# Substitutions in a minibinder against a lipoyl-binding domain

The target is a lipoyl-binding domain-containing protein from an Actinomycetota bacterium.

Target sequence: MAIEIRLPALGQTADEMEILSWIKQIGDRVSVAEALLVVETDKAQVEVESPDEGILIKIVAEPGQVLKTGDLVAYLGAEGETV

Starting binder: MSEEDEEYIYRKIFNFIRSYFRNFLERLGRLIGRGASPRELLEFQRRFFRQFPRNFRRFVRNLFKRVRRRRRRRKSQ

Co-folded model of the target and the binder:
Amino acid sequence: MAIEIRLPALGQTADEMEILSWIKQIGDRVSVAEALLVVETDKAQVEVESPDEGILIKIVAEPGQVLKTGDLVAYLGAEGETV
Amino acid sequence: MSEEDEEYIYRKIFNFIRSYFRNFLERLGRLIGRGASPRELLEFQRRFFRQFPRNFRRFVRNLFKRVRRRRRRRKSQ
Repeated sequence: MAIEIRLPALGQTADEMEILSWIKQIGDRVSVAEALLVVETDKAQVEVESPDEGILIKIVAEPGQVLKTGDLVAYLGAEGETV
Repeated sequence: MSEEDEEYIYRKIFNFIRSYFRNFLERLGRLIGRGASPRELLEFQRRFFRQFPRNFRRFVRNLFKRVRRRRRRRKSQ
């Protein structure tokens, strides 16, 4: 079963966060606390860390998109798993 | 395209490029601090910059989508 990765609250005053770049690629294995992507908040540019381990099987959020806390950004799963 | 839109676009692209370079240096520094070999550092560098064209294209495309939306909202007000 795929694990949903959602944008966490990063201490920003405004709810919006801009996706700057992905550090990981589809197919990469990630560990807990490993950096996945960089976002920009109203306070700083911050690396978003993975809350779980698994393989990055799908990326939903693209660089340049503006998203909010709780928005889906990616899926983790087993090798070859689809969503 | 208005002068306001041009300044917004320029600022966002500059910030993106600065962020990408800053993140590279920070991650490189952490690898060096953990004792990564020269081969590991080279592999990291190659992988990190291989990702740049895709990240940049996506960023620019979505940036221009936002600019178009901002222009439409101004015209409708």

All structures and binding effects here are computed, not measured, and may be mistaken.

1. Y20E replaces a tyrosine in the binder's first helix that rests against target S21. Here the substitution raises predicted binding. Glutamate hydrogen-bonds to S21, while binder N55 and F59 lose hydrogen bonds to the target backbone. A polar partner probably suits the serine better than a ring does. This variant becomes the current lead.

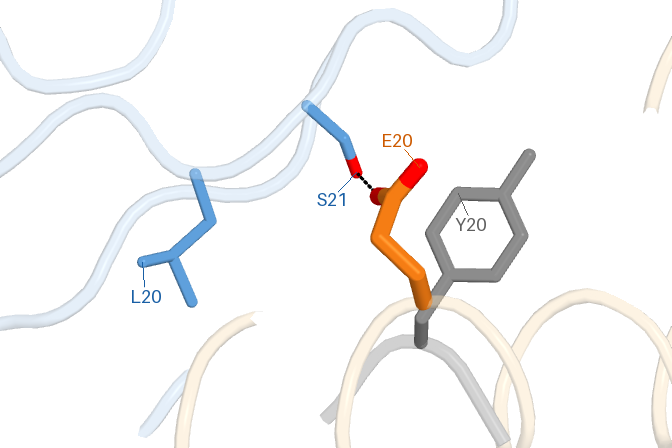
Y20E beside target L20 and S21, with the old side chain gray, the new one orange and target residues blue. The close-ups each come from a single predicted structure, whose polar contacts are dashed; a bond that most other predictions lack is treated as absent in the text.

2. R66Y, in the second helix, replaces an arginine that forms a salt bridge with target E18, hydrogen-bonds to the G64 backbone and touches V66. Modelled binding drops sharply, and the lead stays. The variant has no reliable placement on the target, plausibly because tyrosine lacks arginine's charge and flexible reach.

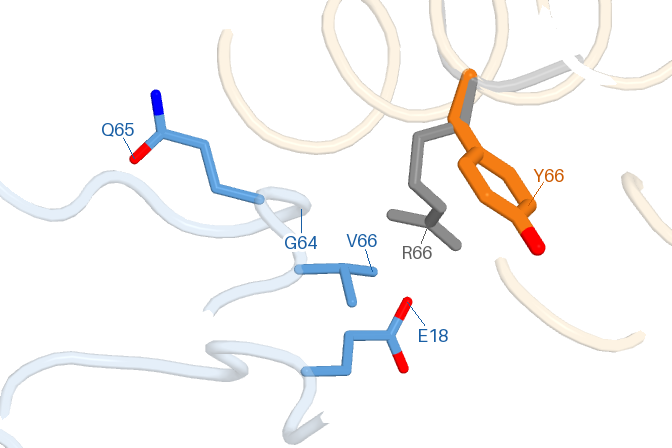
R66Y overlaid on the earlier design's pose, near target E18, G64, Q65 and V66.

3. R27Q shortens a first-helix side chain that lies against target I23. Applied to the current lead, it yields a looser predicted binder and is dropped. Glutamine only grazes I23, although binder K12 gains a salt bridge with target E40. Arginine's long hydrocarbon stem probably covers the isoleucine better.

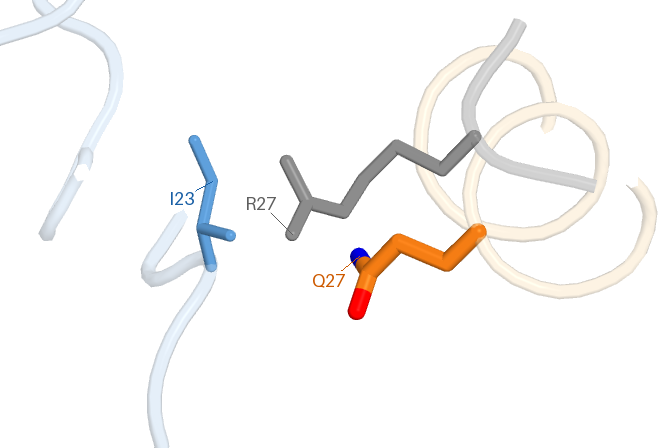
R27Q next to target I23.

4. K12L removes a first-helix lysine that pairs with target E18. Carrying it, the binder is predicted to bind far worse than the current lead, which stands. No dependable complex emerges. Leucine cannot form a salt bridge, and together with R66Y this suggests that target E18 needs positive partners.

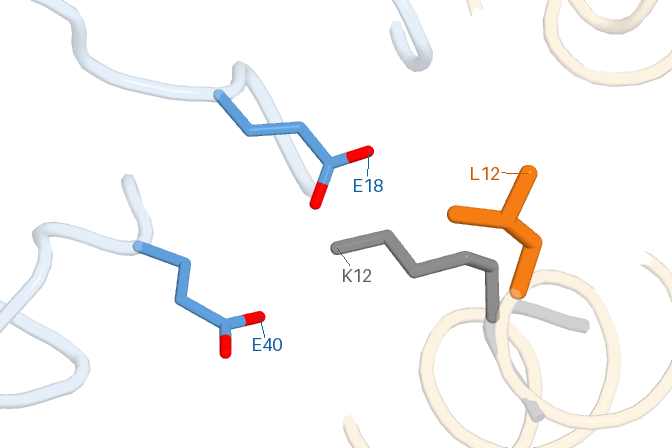
K12L overlaid on the earlier design's pose, near target E18 and E40.

5. E20D shortens the side chain that hydrogen-bonds to target S21, while R58E reverses the charge of a second-helix residue touching target P63. Here the pair greatly lowers predicted binding, and neither is kept. The binder's placement becomes uncertain. Aspartate may fall short of S21, or the new glutamate may repel target E62; the effects cannot be separated.

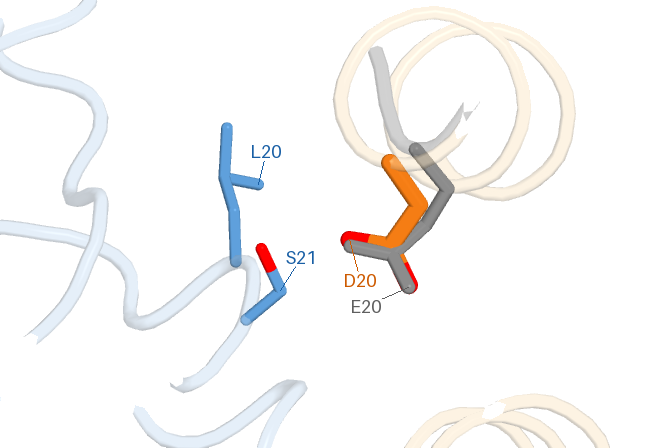
E20D overlaid on the earlier design's pose, near target L20 and S21.

6. N15H changes a first-helix asparagine that hydrogen-bonds to target E40 and Q45. Binding falls, per the model, so asparagine stays. Histidine keeps those bonds and also presses against E40, so the contacts do not explain the decline.

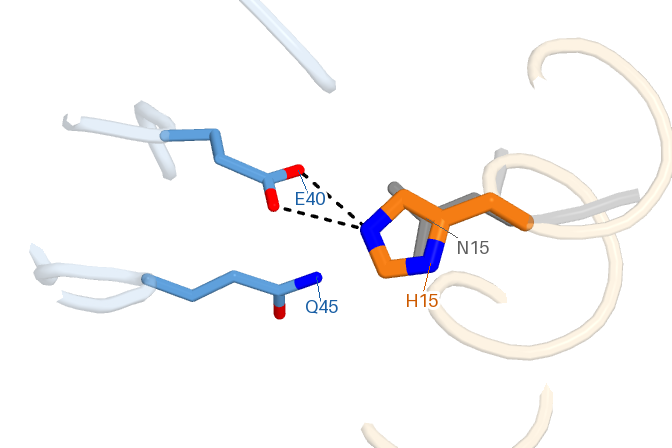
N15H beside target E40 and Q45.

7. E20P puts proline in place of the glutamate bonded to target S21. It yields a much looser predicted binder and is discarded. No well-defined binding arrangement is found. Proline cannot make the side-chain hydrogen bond, and it probably distorts the first helix as well.

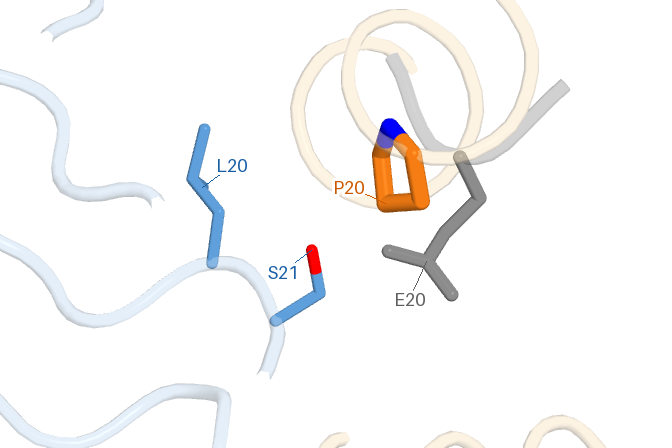
E20P overlaid on the earlier design's pose, near target L20 and S21.

8. S19E replaces a first-helix serine that hydrogen-bonds to target Q45. With it, the binder is expected to bind worse than the current lead, which is retained. Glutamate lies against target L20 and Q45 without that bond. Binder R22 also loses its bond to Q45 and F59 leaves target E18, while K12 gains a salt bridge with E40. A charge may sit poorly against the leucine on this already acidic surface.

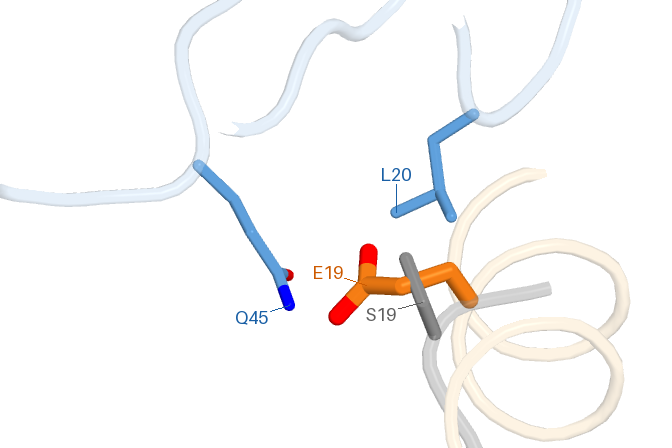
S19E beside target L20 and Q45.

9. R47Q changes a second-helix arginine that touches target Q25 and forms a salt bridge with D28. Here the substitution lowers predicted binding and is not kept. Glutamine merely brushes target I23 and D28, and binder N15 loses its bond to target Q45. The likely cost is that no firm polar contact replaces the one arginine made.

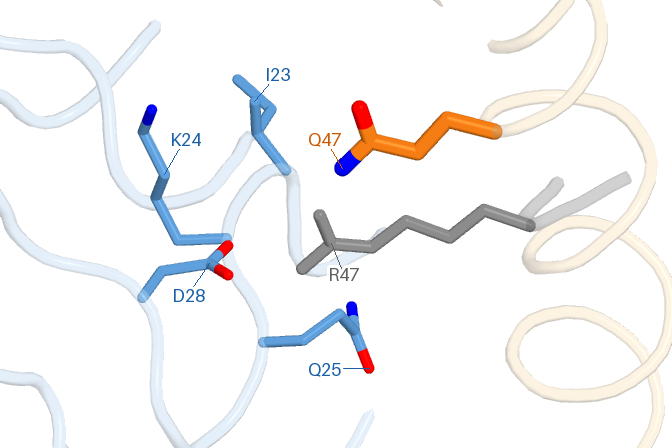
R47Q near target I23, K24, Q25 and D28.

10. N62L replaces a second-helix asparagine that hydrogen-bonds to target E62 and the P63 backbone and rests on G64. Computed binding drops steeply, leaving the lead unchanged. The variant finds no trustworthy position on the target. Leucine is similar in size but cannot hydrogen-bond through its side chain, suggesting that this loop needs the amide.

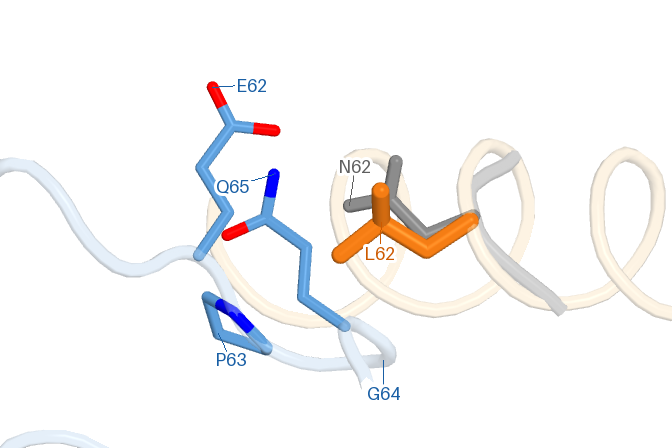
N62L overlaid on the earlier design's pose, near target E62, P63, G64 and Q65.

11. R47W puts a large aromatic ring in place of the arginine that meets target Q25 and D28. It yields a far looser predicted binder and is set aside. Tryptophan leans on target I23 instead, and binder N15 again loses its bond to target Q45. Nonpolar bulk appears to be a poor replacement for a polar contact here.

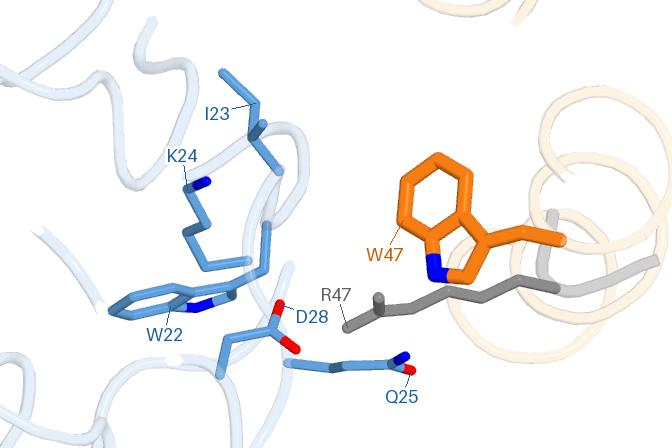
R47W near target W22, I23, K24, Q25 and D28.

12. N23L changes a first-helix asparagine that only skims target S21 and V38. Carrying it, the binder is predicted to bind better and becomes the current lead. Leucine settles against V38, probably giving the valine a better hydrophobic partner. Binder R47 and Q51 gain hydrogen bonds to the target I23 backbone, and binder S19 now rests on target Q45, while N15 loses its bond to Q45.

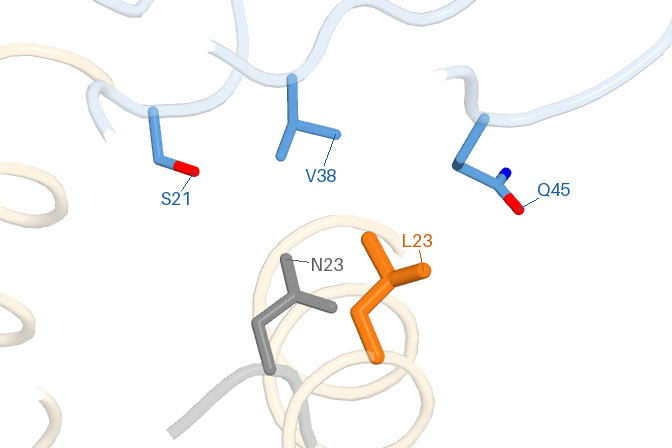
N23L beside target S21, V38 and Q45.

13. N15D introduces a negative charge where the binder hydrogen-bonds to target E40. Here the substitution lowers modelled binding, and asparagine remains. Aspartate makes no lasting target contact, though binder K12 picks up a salt bridge with E40. The likely reason is that a hydrogen-bond donor has become a carboxylate facing a like charge.

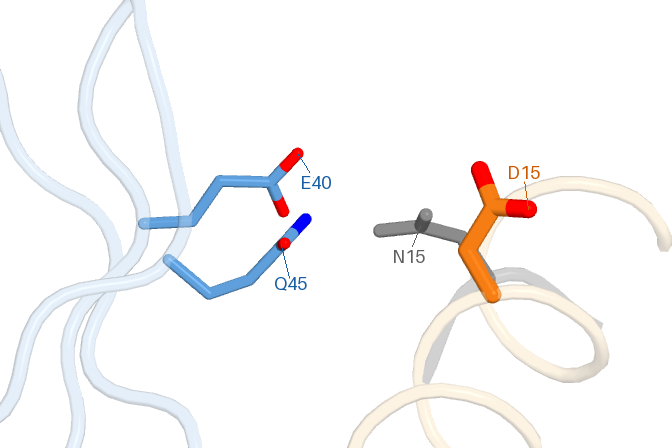
N15D beside target E40 and Q45.

14. E20Q neutralizes the glutamate bonded to target S21, while Q51R lengthens a second-helix residue that hydrogen-bonds to the target I23 backbone and touches Q25. Binding falls heavily, per the model, and both are dropped. The predicted complex is unreliable. Position 20 may need its charge, or arginine may fit badly against the target loop, but neither substitution is tested alone.

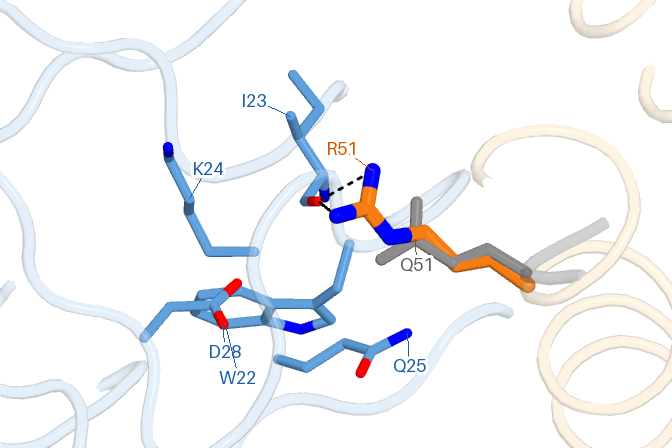
Q51R near target W22, I23, K24, Q25 and D28.

15. R58S trims the arginine that lies against target P63. Applied to this binder, it yields tighter predicted binding and a new lead. Serine keeps touching P63 and adds a hydrogen bond to its backbone, while binder Q51 gains one to the target W22 backbone. A short hydroxyl side chain seems well placed to reach the proline's carbonyl.

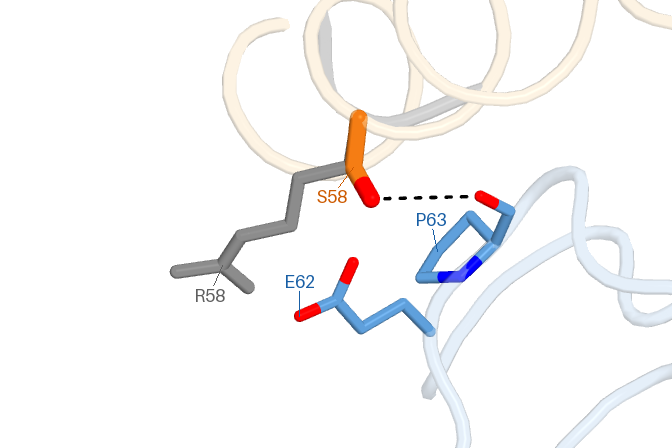
R58S beside target E62 and P63.

16. R18K and S19V alter first-helix neighbors: the arginine hardly reaches target Q45, and the serine rests against it. Carrying both, the binder is predicted to bind better and becomes the current lead. Lysine makes no persistent target contact, whereas valine touches target L20 as well as Q45. Added hydrophobic contact is a plausible explanation, though the credit belongs to the pair.

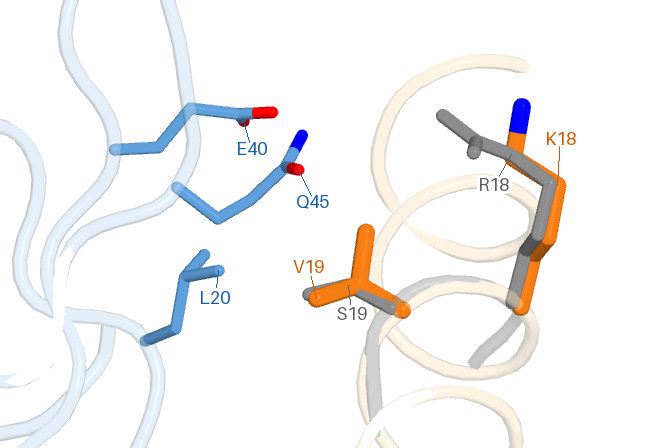
S19V and R18K near target L20, E40 and Q45.

17. N55Q lengthens a second-helix residue that touches target S21 and P63 and hydrogen-bonds to the W22 backbone. Here the substitution keeps predicted binding about steady, so the lead stays. Glutamine reproduces those contacts, although binder Q51 loses its bond to target W22 and R54 its bond to Q25. Either amide appears to serve.

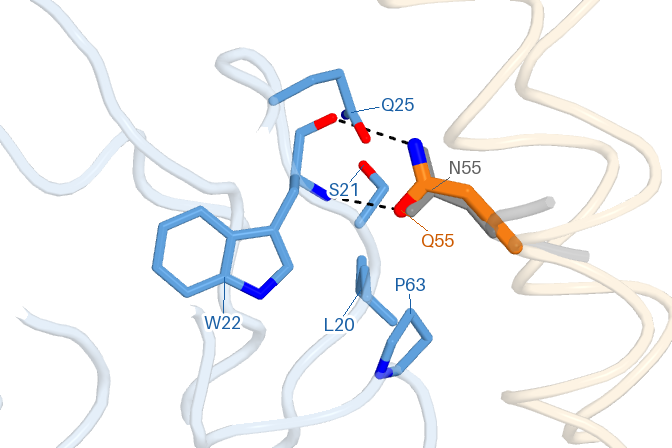
N55Q among target L20, S21, W22, Q25 and P63.

18. R50Y changes a second-helix arginine that just grazes target Q25, and N55L replaces the asparagine contacting target S21, W22 and P63. Modelled binding drops sharply, and neither is kept. Tyrosine finds no stable contact, and leucine retains only S21. Binder R47 now touches target Q25, but R47, Q51 and R54 lose hydrogen bonds to I23, W22 and Q25, respectively. Losing the amide may unsettle this network, although R50Y could also contribute.

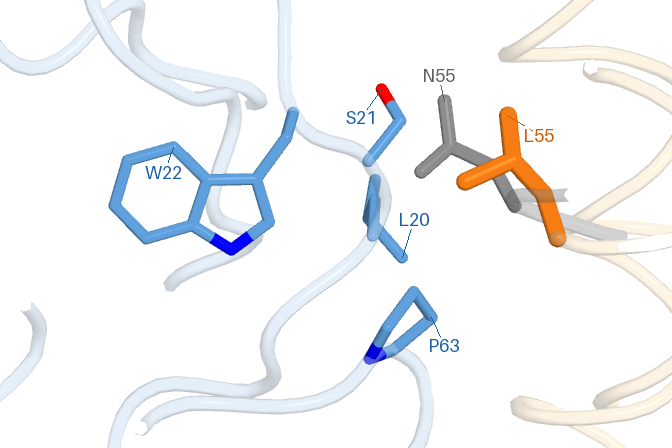
N55L among target L20, S21, W22 and P63.

19. R47H replaces the arginine that now hydrogen-bonds to the target I23 backbone as well as pairing with D28. It yields a binder predicted to be roughly equivalent to the current lead, which is retained. Histidine keeps the backbone bond without the salt bridge, and binder Q51 stops touching target Q25. In this background, the salt bridge seems dispensable while the hydrogen bond holds.

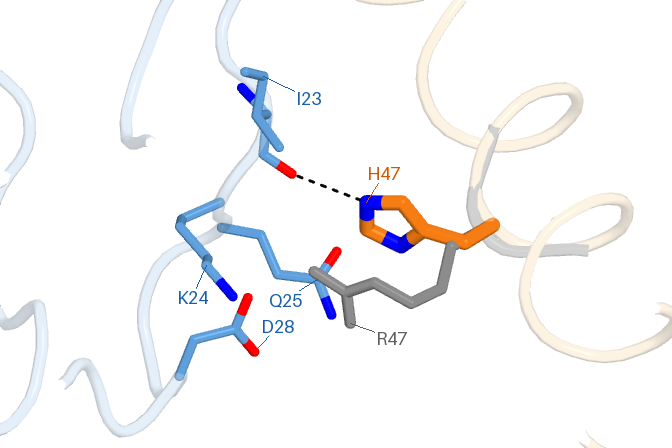
R47H near target I23, K24, Q25 and D28.

The best design is variant 16, carrying R18K, S19V, Y20E, N23L and R58S. It is predicted to bind far better than the starting design, with a confidently modelled interface.

Final binder: MSEEDEEYIYRKIFNFIKVEFRLFLERLGRLIGRGASPRELLEFQRRFFRQFPRNFRSFVRNLFKRVRRRRRRRKSQ

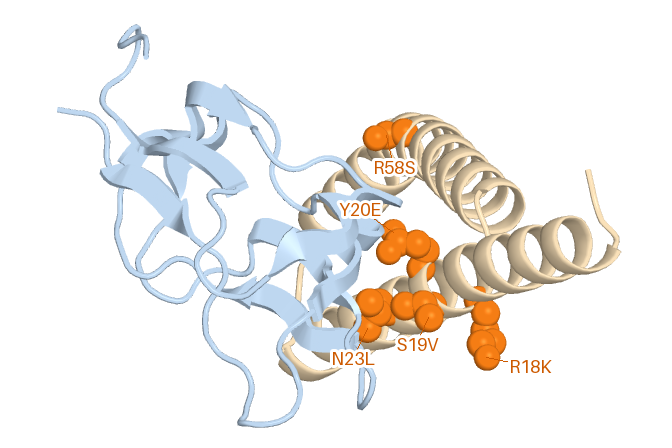
The final complex, with the target pale blue, the binder pale orange and side chains that differ from the start as orange spheres.

The predictions favor positive side chains at binder positions 12 and 66, both facing target E18. They favor hydrophobic contact with target L20 and V38, supplied by binder F16, V19 and L23, and a long side chain such as R27 across target I23.

Elsewhere they favor well-fitted hydrogen-bonding groups in the binder: asparagine at 15 for target E40, glutamate at 20 for S21, arginine or histidine at 47 for the I23 backbone, and an amide at 55 for the W22 backbone. Serine at 58 and asparagine at 62 suit the target's E62–P63 loop.

They disfavor acids at binder positions 15 and 19, histidine at 15, proline at 20, glutamine at 27 or 47, and hydrophobic or bulky aromatic replacements for the polar contacts at 12, 47, 62 and 66. The evidence against E20D, E20Q, R50Y, Q51R, N55L and R58E is less direct, since each appears only in a pair.